# Editing a nanobody against a Tox-REase-9 domain-containing protein

The starting design was a 123-residue nanobody modelled against a Tox-REase-9 domain-containing protein from Actinomycetes. All structures and binding outcomes were computed, and none was measured.

Target sequence: MSYKNALGAGCDFEVTLPSGLRPDAVDWKNRVVRELKSDAKSSQATGRRQLKQYVAELEEMTGQSWTGHLDTYKRFG

Starting nanobody sequence: QVQLVESGGGLAKPGGSLRLSCVATGTIYRINLMGWYRQAPGKDRELVAEINSYGDTKYADSVKGRFTISRDDAKNAVYLQMSDLKSEDTAVYYCNIIVLLVRGKKTPLGSYWGQGTRVTVSS

Co-folded model of the target and the binder:
């Protein structure tokens, strides 16, 4: 099941923020911004840093609180 | 580009009613969030009400039960029905929308503000 199918119709995907940042998904109903990374520690650390940036911009733009959520997938190969 | 035109402000007596309207024009794919903010002289701008594309609403505590936000996606419009007006509601009211401008691989998100419409509540 793809990431888009797993999250369903409640999210906007491939959204470009005014800054040029590009979160993987924005959930307007719950005010959650999501980033998808592999479960590698370095990938997760990158995702958390990106989410802080996304949250800061969304909060500034909307004047409301937002939550960053890191989604992971298993690295197999 | 997106432009917002607000209307419906004016003078009201305490206990009276006004209906604010905000109509968006321009290149719009979808409006994700619509809201009304207000700013009284010498005070910070504050959220009054907002409504998302799912119809979920949020209100400032000071207006709950008196104000109702609604949206009309066919007209790209948001409304604020204000009832039981109080002198404390005197402010310039601003419409804000958060929109997806186009459908595509890079879907741009924009935030736009109206020019403001003045509401004065006085005896």

Residues are numbered sequentially along each chain, not by an antibody scheme. The binder's CDR3 formed backbone hydrogen bonds with target Glu14 and Thr16 and laid nonpolar side chains against target Val15, Trp28, Met61 and Thr62. Salt bridges joined CDR1 Arg30 to target Asp12 and CDR2 Asp56 to target Lys29. Each mutant was made from the current lead, initially this design, and compared with it.

## P108F

The takeaway for P108F was that predicted binding improved. In CDR3, Pro108 had only grazed target Thr16, whereas Phe108 rested against it and neighbouring Leu109 gained contact with target Leu17. This added nonpolar contact may have outweighed the loss of the Leu109 contact with target Val15 and of hydrogen bonds from binder Asn32 and Tyr54 to target Asp12 and Gly10, respectively. The mutant became the current lead.

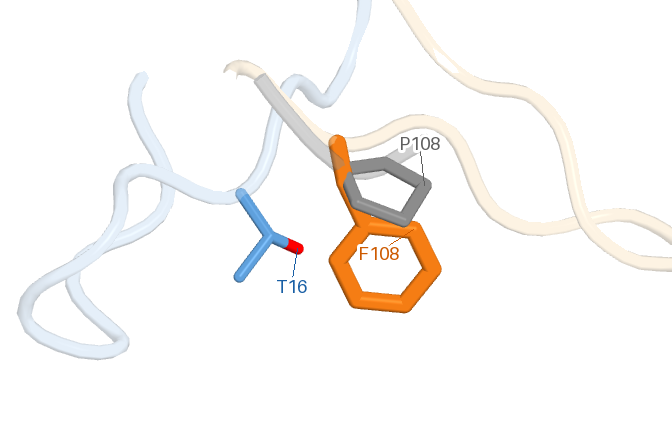
P108F beside target Thr16, with the old side chain in gray, the new in orange and target residues in blue. Dashes in these pictures mark polar contacts in a single prediction; only those that persist from model to model count as bonds in the text.

## N32S

The N32S variant was predicted to bind less tightly than the current lead. Ser32 in CDR1 kept the asparagine's contact with target Trp28 and added a hydrogen bond to target Asp12. Despite further gains elsewhere, binder Leu109 lost target Met61, which may have mattered more. Asn32 was retained.

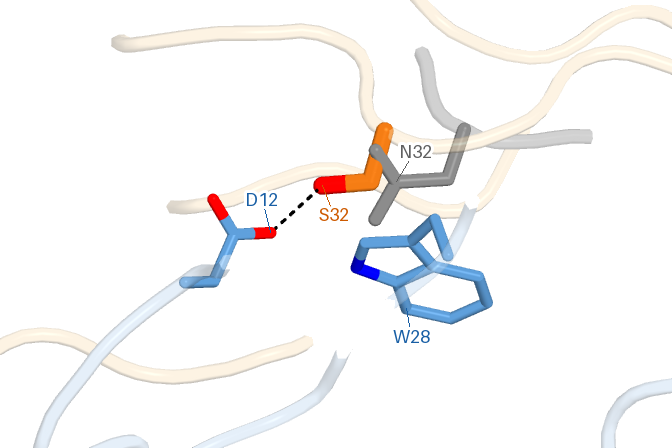
N32S with target Asp12 and Trp28.

## L33V

L33V yielded a binder expected to grip the target less firmly. Leu33 in CDR1 had rested on target Thr62, while Val33 touched target Trp28 instead. The shorter, β-branched side chain probably fitted the space beside Thr62 less well, and the edit was dropped.

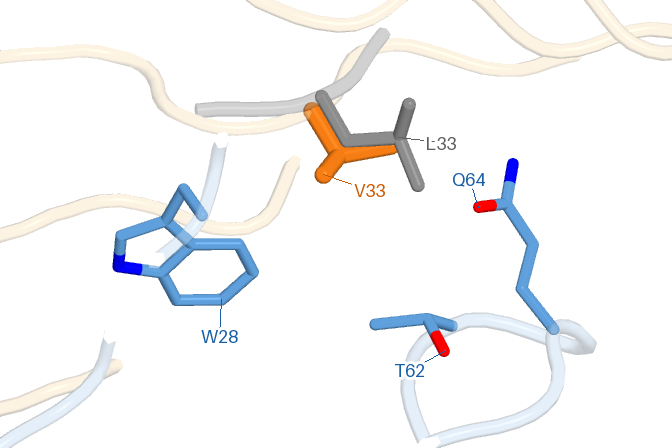
L33V with target Trp28, Thr62 and Gln64.

## L33F

L33F appeared to impair predicted binding. Although larger than leucine, Phe33 only brushed target Thr62 and Gln64, and binder Ser111 lost contact with target Met61. The rigid ring may have been unable to settle where leucine had, so Leu33 stayed.

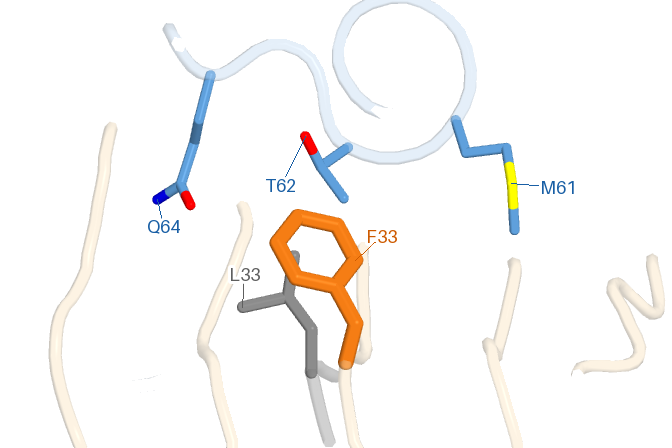
L33F with target Met61, Thr62 and Gln64.

## Y54R

With Y54R, the modelled hold on the target became much looser. Tyr54 in CDR2 had lain against target Lys29, but Arg54 made only glancing contact with it and target Ala9. Removing the ring and placing a positive charge near a lysine were plausible causes. Binder Asn32 regained its hydrogen bond to target Asp12, but the edit was rejected.

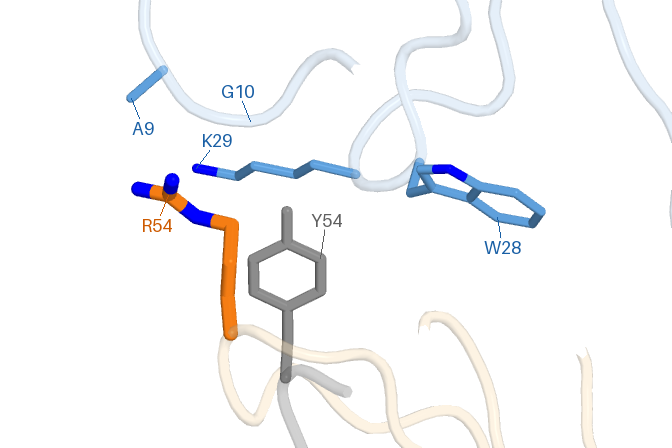
Y54R with target Ala9, Gly10, Trp28 and Lys29.

## Y54F

For Y54F, the result was better predicted binding. Phe54 kept the contact with target Lys29 and also reached target Trp28. The tyrosine hydroxyl had no hydrogen bond to the target in the current lead, so removing it probably cost little and let the ring settle closer. Elsewhere, binder Asn32 recovered its bond to target Asp12, and Leu109 replaced Leu100 against target Val15. The mutant, P108F+Y54F, became the current lead.

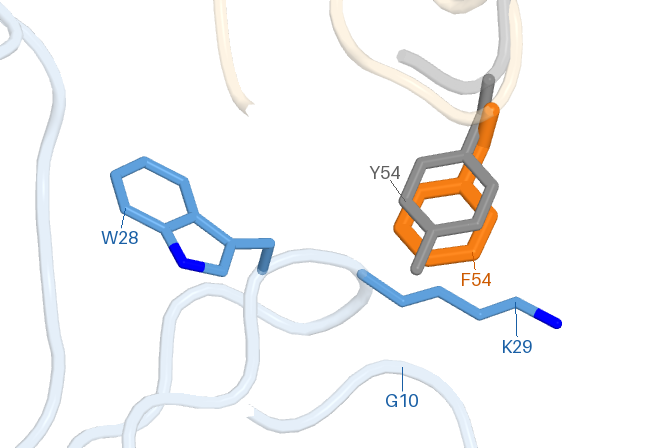
Y54F with target Gly10, Trp28 and Lys29.

## S111Y

The S111Y variant was computed to bind about as tightly as the current lead. Tyr111 in CDR3 touched target Met61, as the serine had. Its ring found no additional partner, and the edit was not kept.

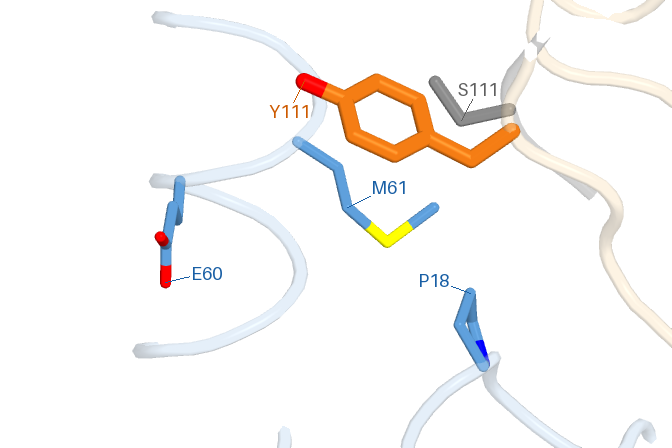
S111Y with target Pro18, Glu60 and Met61.

## S111A

S111A gave a binder predicted to grip just as firmly. Ala111 lost the contact with target Met61 and made no other lasting one, while framework Tyr37 gained a hydrogen bond to the backbone of target Thr62. The serine's contact thus seemed dispensable, but the current lead was unchanged.

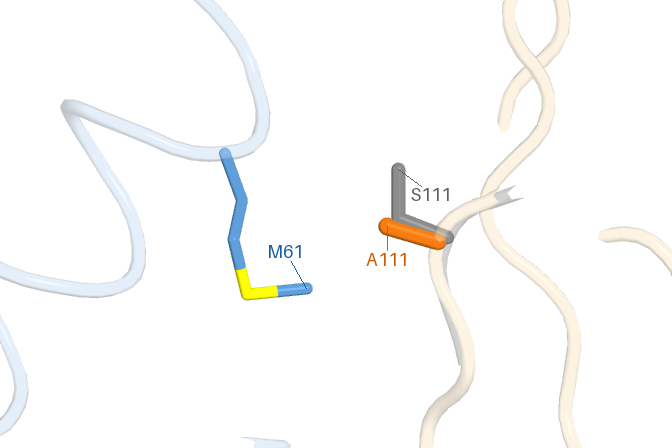
S111A with target Met61.

## T107R

T107R appeared to improve binding in the model. Arg107 in CDR3 preserved the backbone hydrogen bonding with target Thr16 and exchanged the threonine's hydrogen bond to the target Phe13 backbone for contact with target Val15. No salt bridge formed, so the gain may have reflected a better fit against Val15. The mutant, P108F+Y54F+T107R, became the current lead.

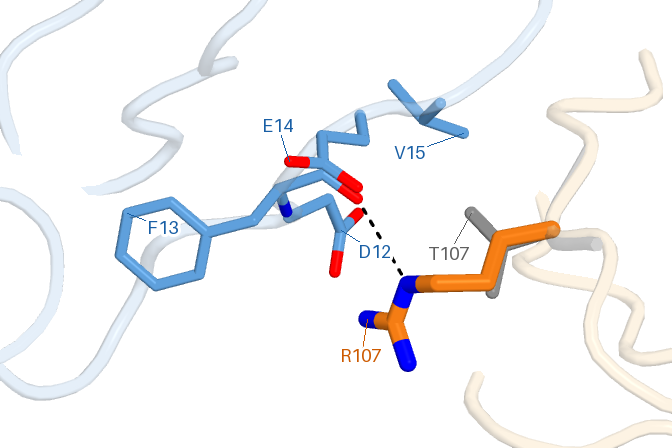
T107R with target Asp12, Phe13, Glu14 and Val15.

## L100I

After L100I, the predicted hold was looser. Ile100 in CDR3 kept the leucine's contact with target Asp12 and added target Val15, but binder Leu109 lost Val15. Moving the branch point nearer the backbone may have disturbed how these side chains shared the surface. Leu100 was retained.

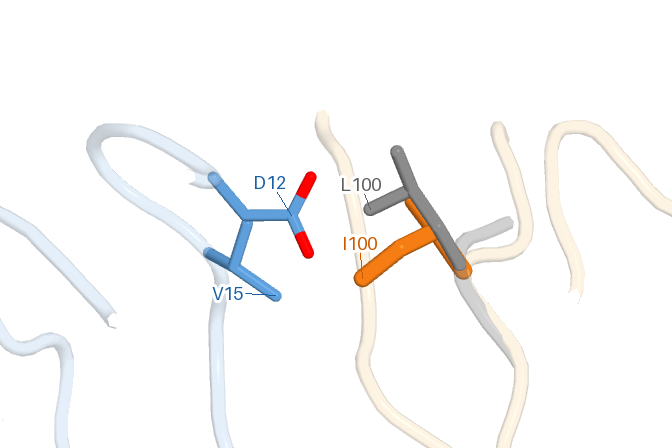
L100I with target Asp12 and Val15.

## I98L

The outcome for I98L was a large deterioration in predicted binding. Like the isoleucine, Leu98 in CDR3 contacted target Trp28, Met61 and Thr62, although binder Leu109 again lost target Val15. These contacts did not explain the size of the drop, but the patch may have required isoleucine's particular shape. The edit was discarded.

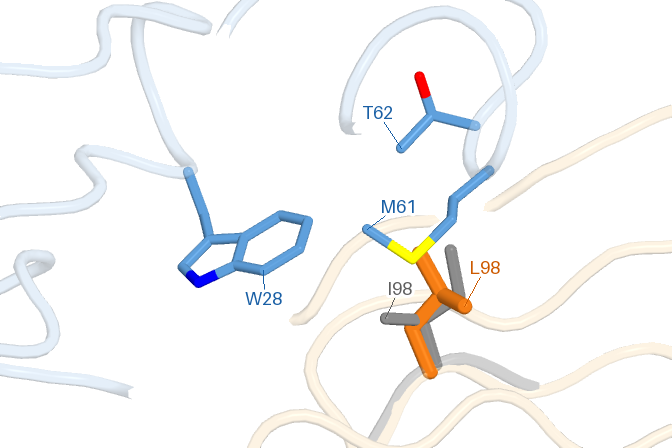
I98L with target Trp28, Met61 and Thr62.

## R107S

The R107S variant was expected to bind about as tightly as the current lead. Ser107 retained both the contact with target Val15 and the backbone bonding with target Thr16. Neither the length nor the charge of arginine therefore seemed necessary for the earlier gain, though Arg107 stayed in place.

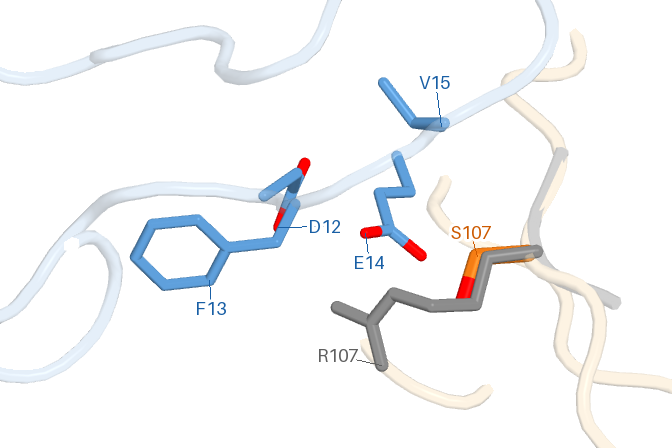
R107S with target Asp12, Phe13, Glu14 and Val15.

## L33I

L33I produced a binder predicted to grip less firmly. Ile33 kept target Thr62 and added target Trp28, but neighbouring Asn32 lost its hydrogen bond to target Asp12. Together with the valine result, this suggested that β-branching suited this part of CDR1 poorly. Leu33 was kept.

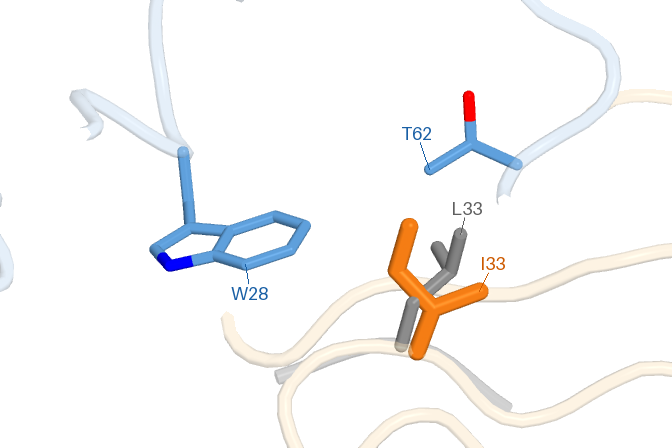
L33I with target Trp28 and Thr62.

## S111L

S111L appeared to have no effect on computed binding. Ser111 only skimmed target Met61 in the current lead, and Leu111 did the same. As with tyrosine and alanine, the result pointed to a peripheral position, and the edit was not adopted.

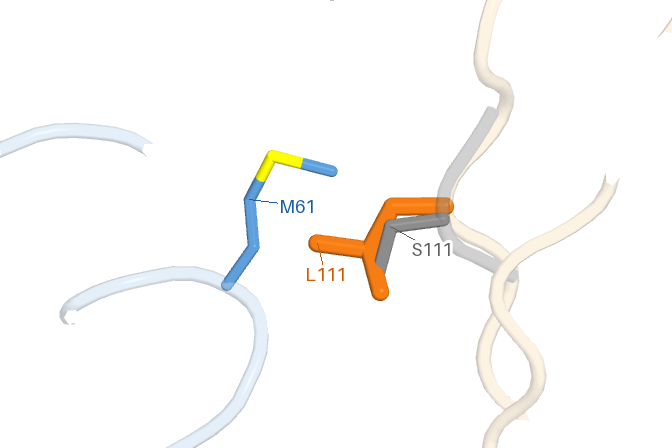
S111L with target Met61.

## R107K

With R107K, the modelled hold was neither tighter nor looser. Lys107 maintained the contacts with target Val15 and Thr16 and added a hydrogen bond to the target Phe13 backbone. That bond brought no evident benefit, and Arg107 was retained. Arginine, serine and lysine all touched Val15, whereas threonine had not.

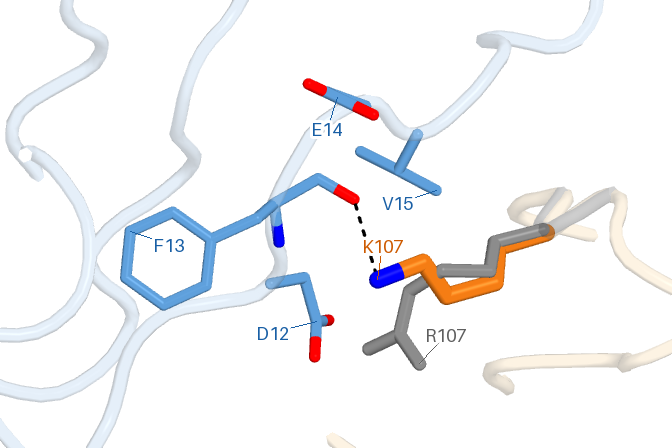
R107K with target Asp12, Phe13, Glu14 and Val15.

## F54W

For F54W, predicted binding deteriorated. In the current lead, Phe54 lay against target Gly10, Trp28 and Lys29, and Trp54 kept all but Gly10. The larger indole probably fitted this space less closely, and the edit was rejected.

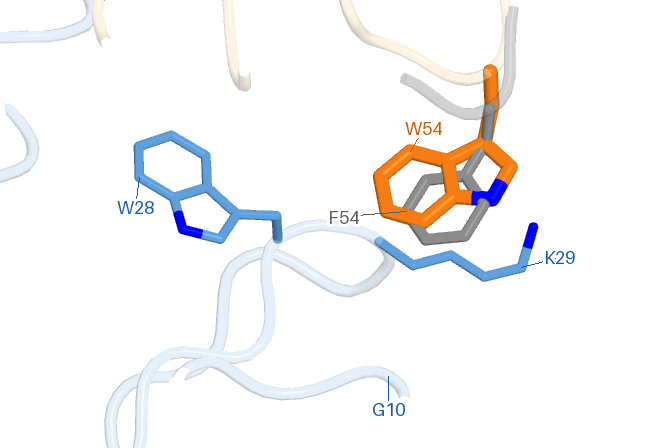
F54W with target Gly10, Trp28 and Lys29.

## The final design

The best design overall was P108F+Y54F+T107R. It was predicted to bind far better than the starting design, and its interface was modelled with confidence.

Final sequence: QVQLVESGGGLAKPGGSLRLSCVATGTIYRINLMGWYRQAPGKDRELVAEINSFGDTKYADSVKGRFTISRDDAKNAVYLQMSDLKSEDTAVYYCNIIVLLVRGKKRFLGSYWGQGTRVTVSS

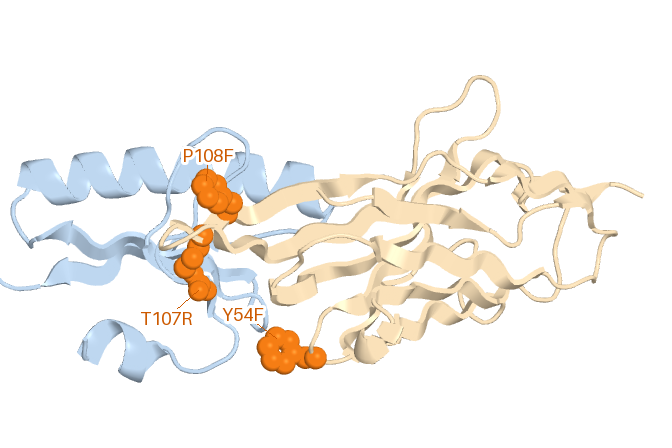
The final complex, with the target in pale blue, the binder in pale orange and side chains that differ from the start as orange spheres.

## What the predictions favored

The predictions favored closely fitted nonpolar side chains around target Trp28. The binder needed Ile98 against target Trp28, Met61 and Thr62, Leu33 against Thr62, and Leu100 beside target Asp12. Even swaps between leucine and isoleucine were unfavorable, most sharply at position 98. Binder position 54 preferred phenylalanine against target Gly10, Trp28 and Lys29, with tyrosine, tryptophan and especially arginine best avoided.

Along the target's Val15 to Leu17 stretch, the favored arrangement combined Phe108 against Thr16, backbone hydrogen bonds from binder residues 107 and 109, and Leu109 against target Val15, Leu17 and Trp28. Position 107 accepted arginine, lysine or serine about equally, with threonine less favored, and position 111 tolerated every side chain tried.

Polar contacts completed the modelled interface. Binder Arg30 and Asn32 engaged target Asp12, Glu50 bonded to target Gln64, and Lys58 bonded to the target Gly63 backbone. Of these binder positions only 32 was varied, and asparagine was preferred to serine. Overall, the predictions favored preserving side-chain fit over simply adding bulk or hydrogen bonds.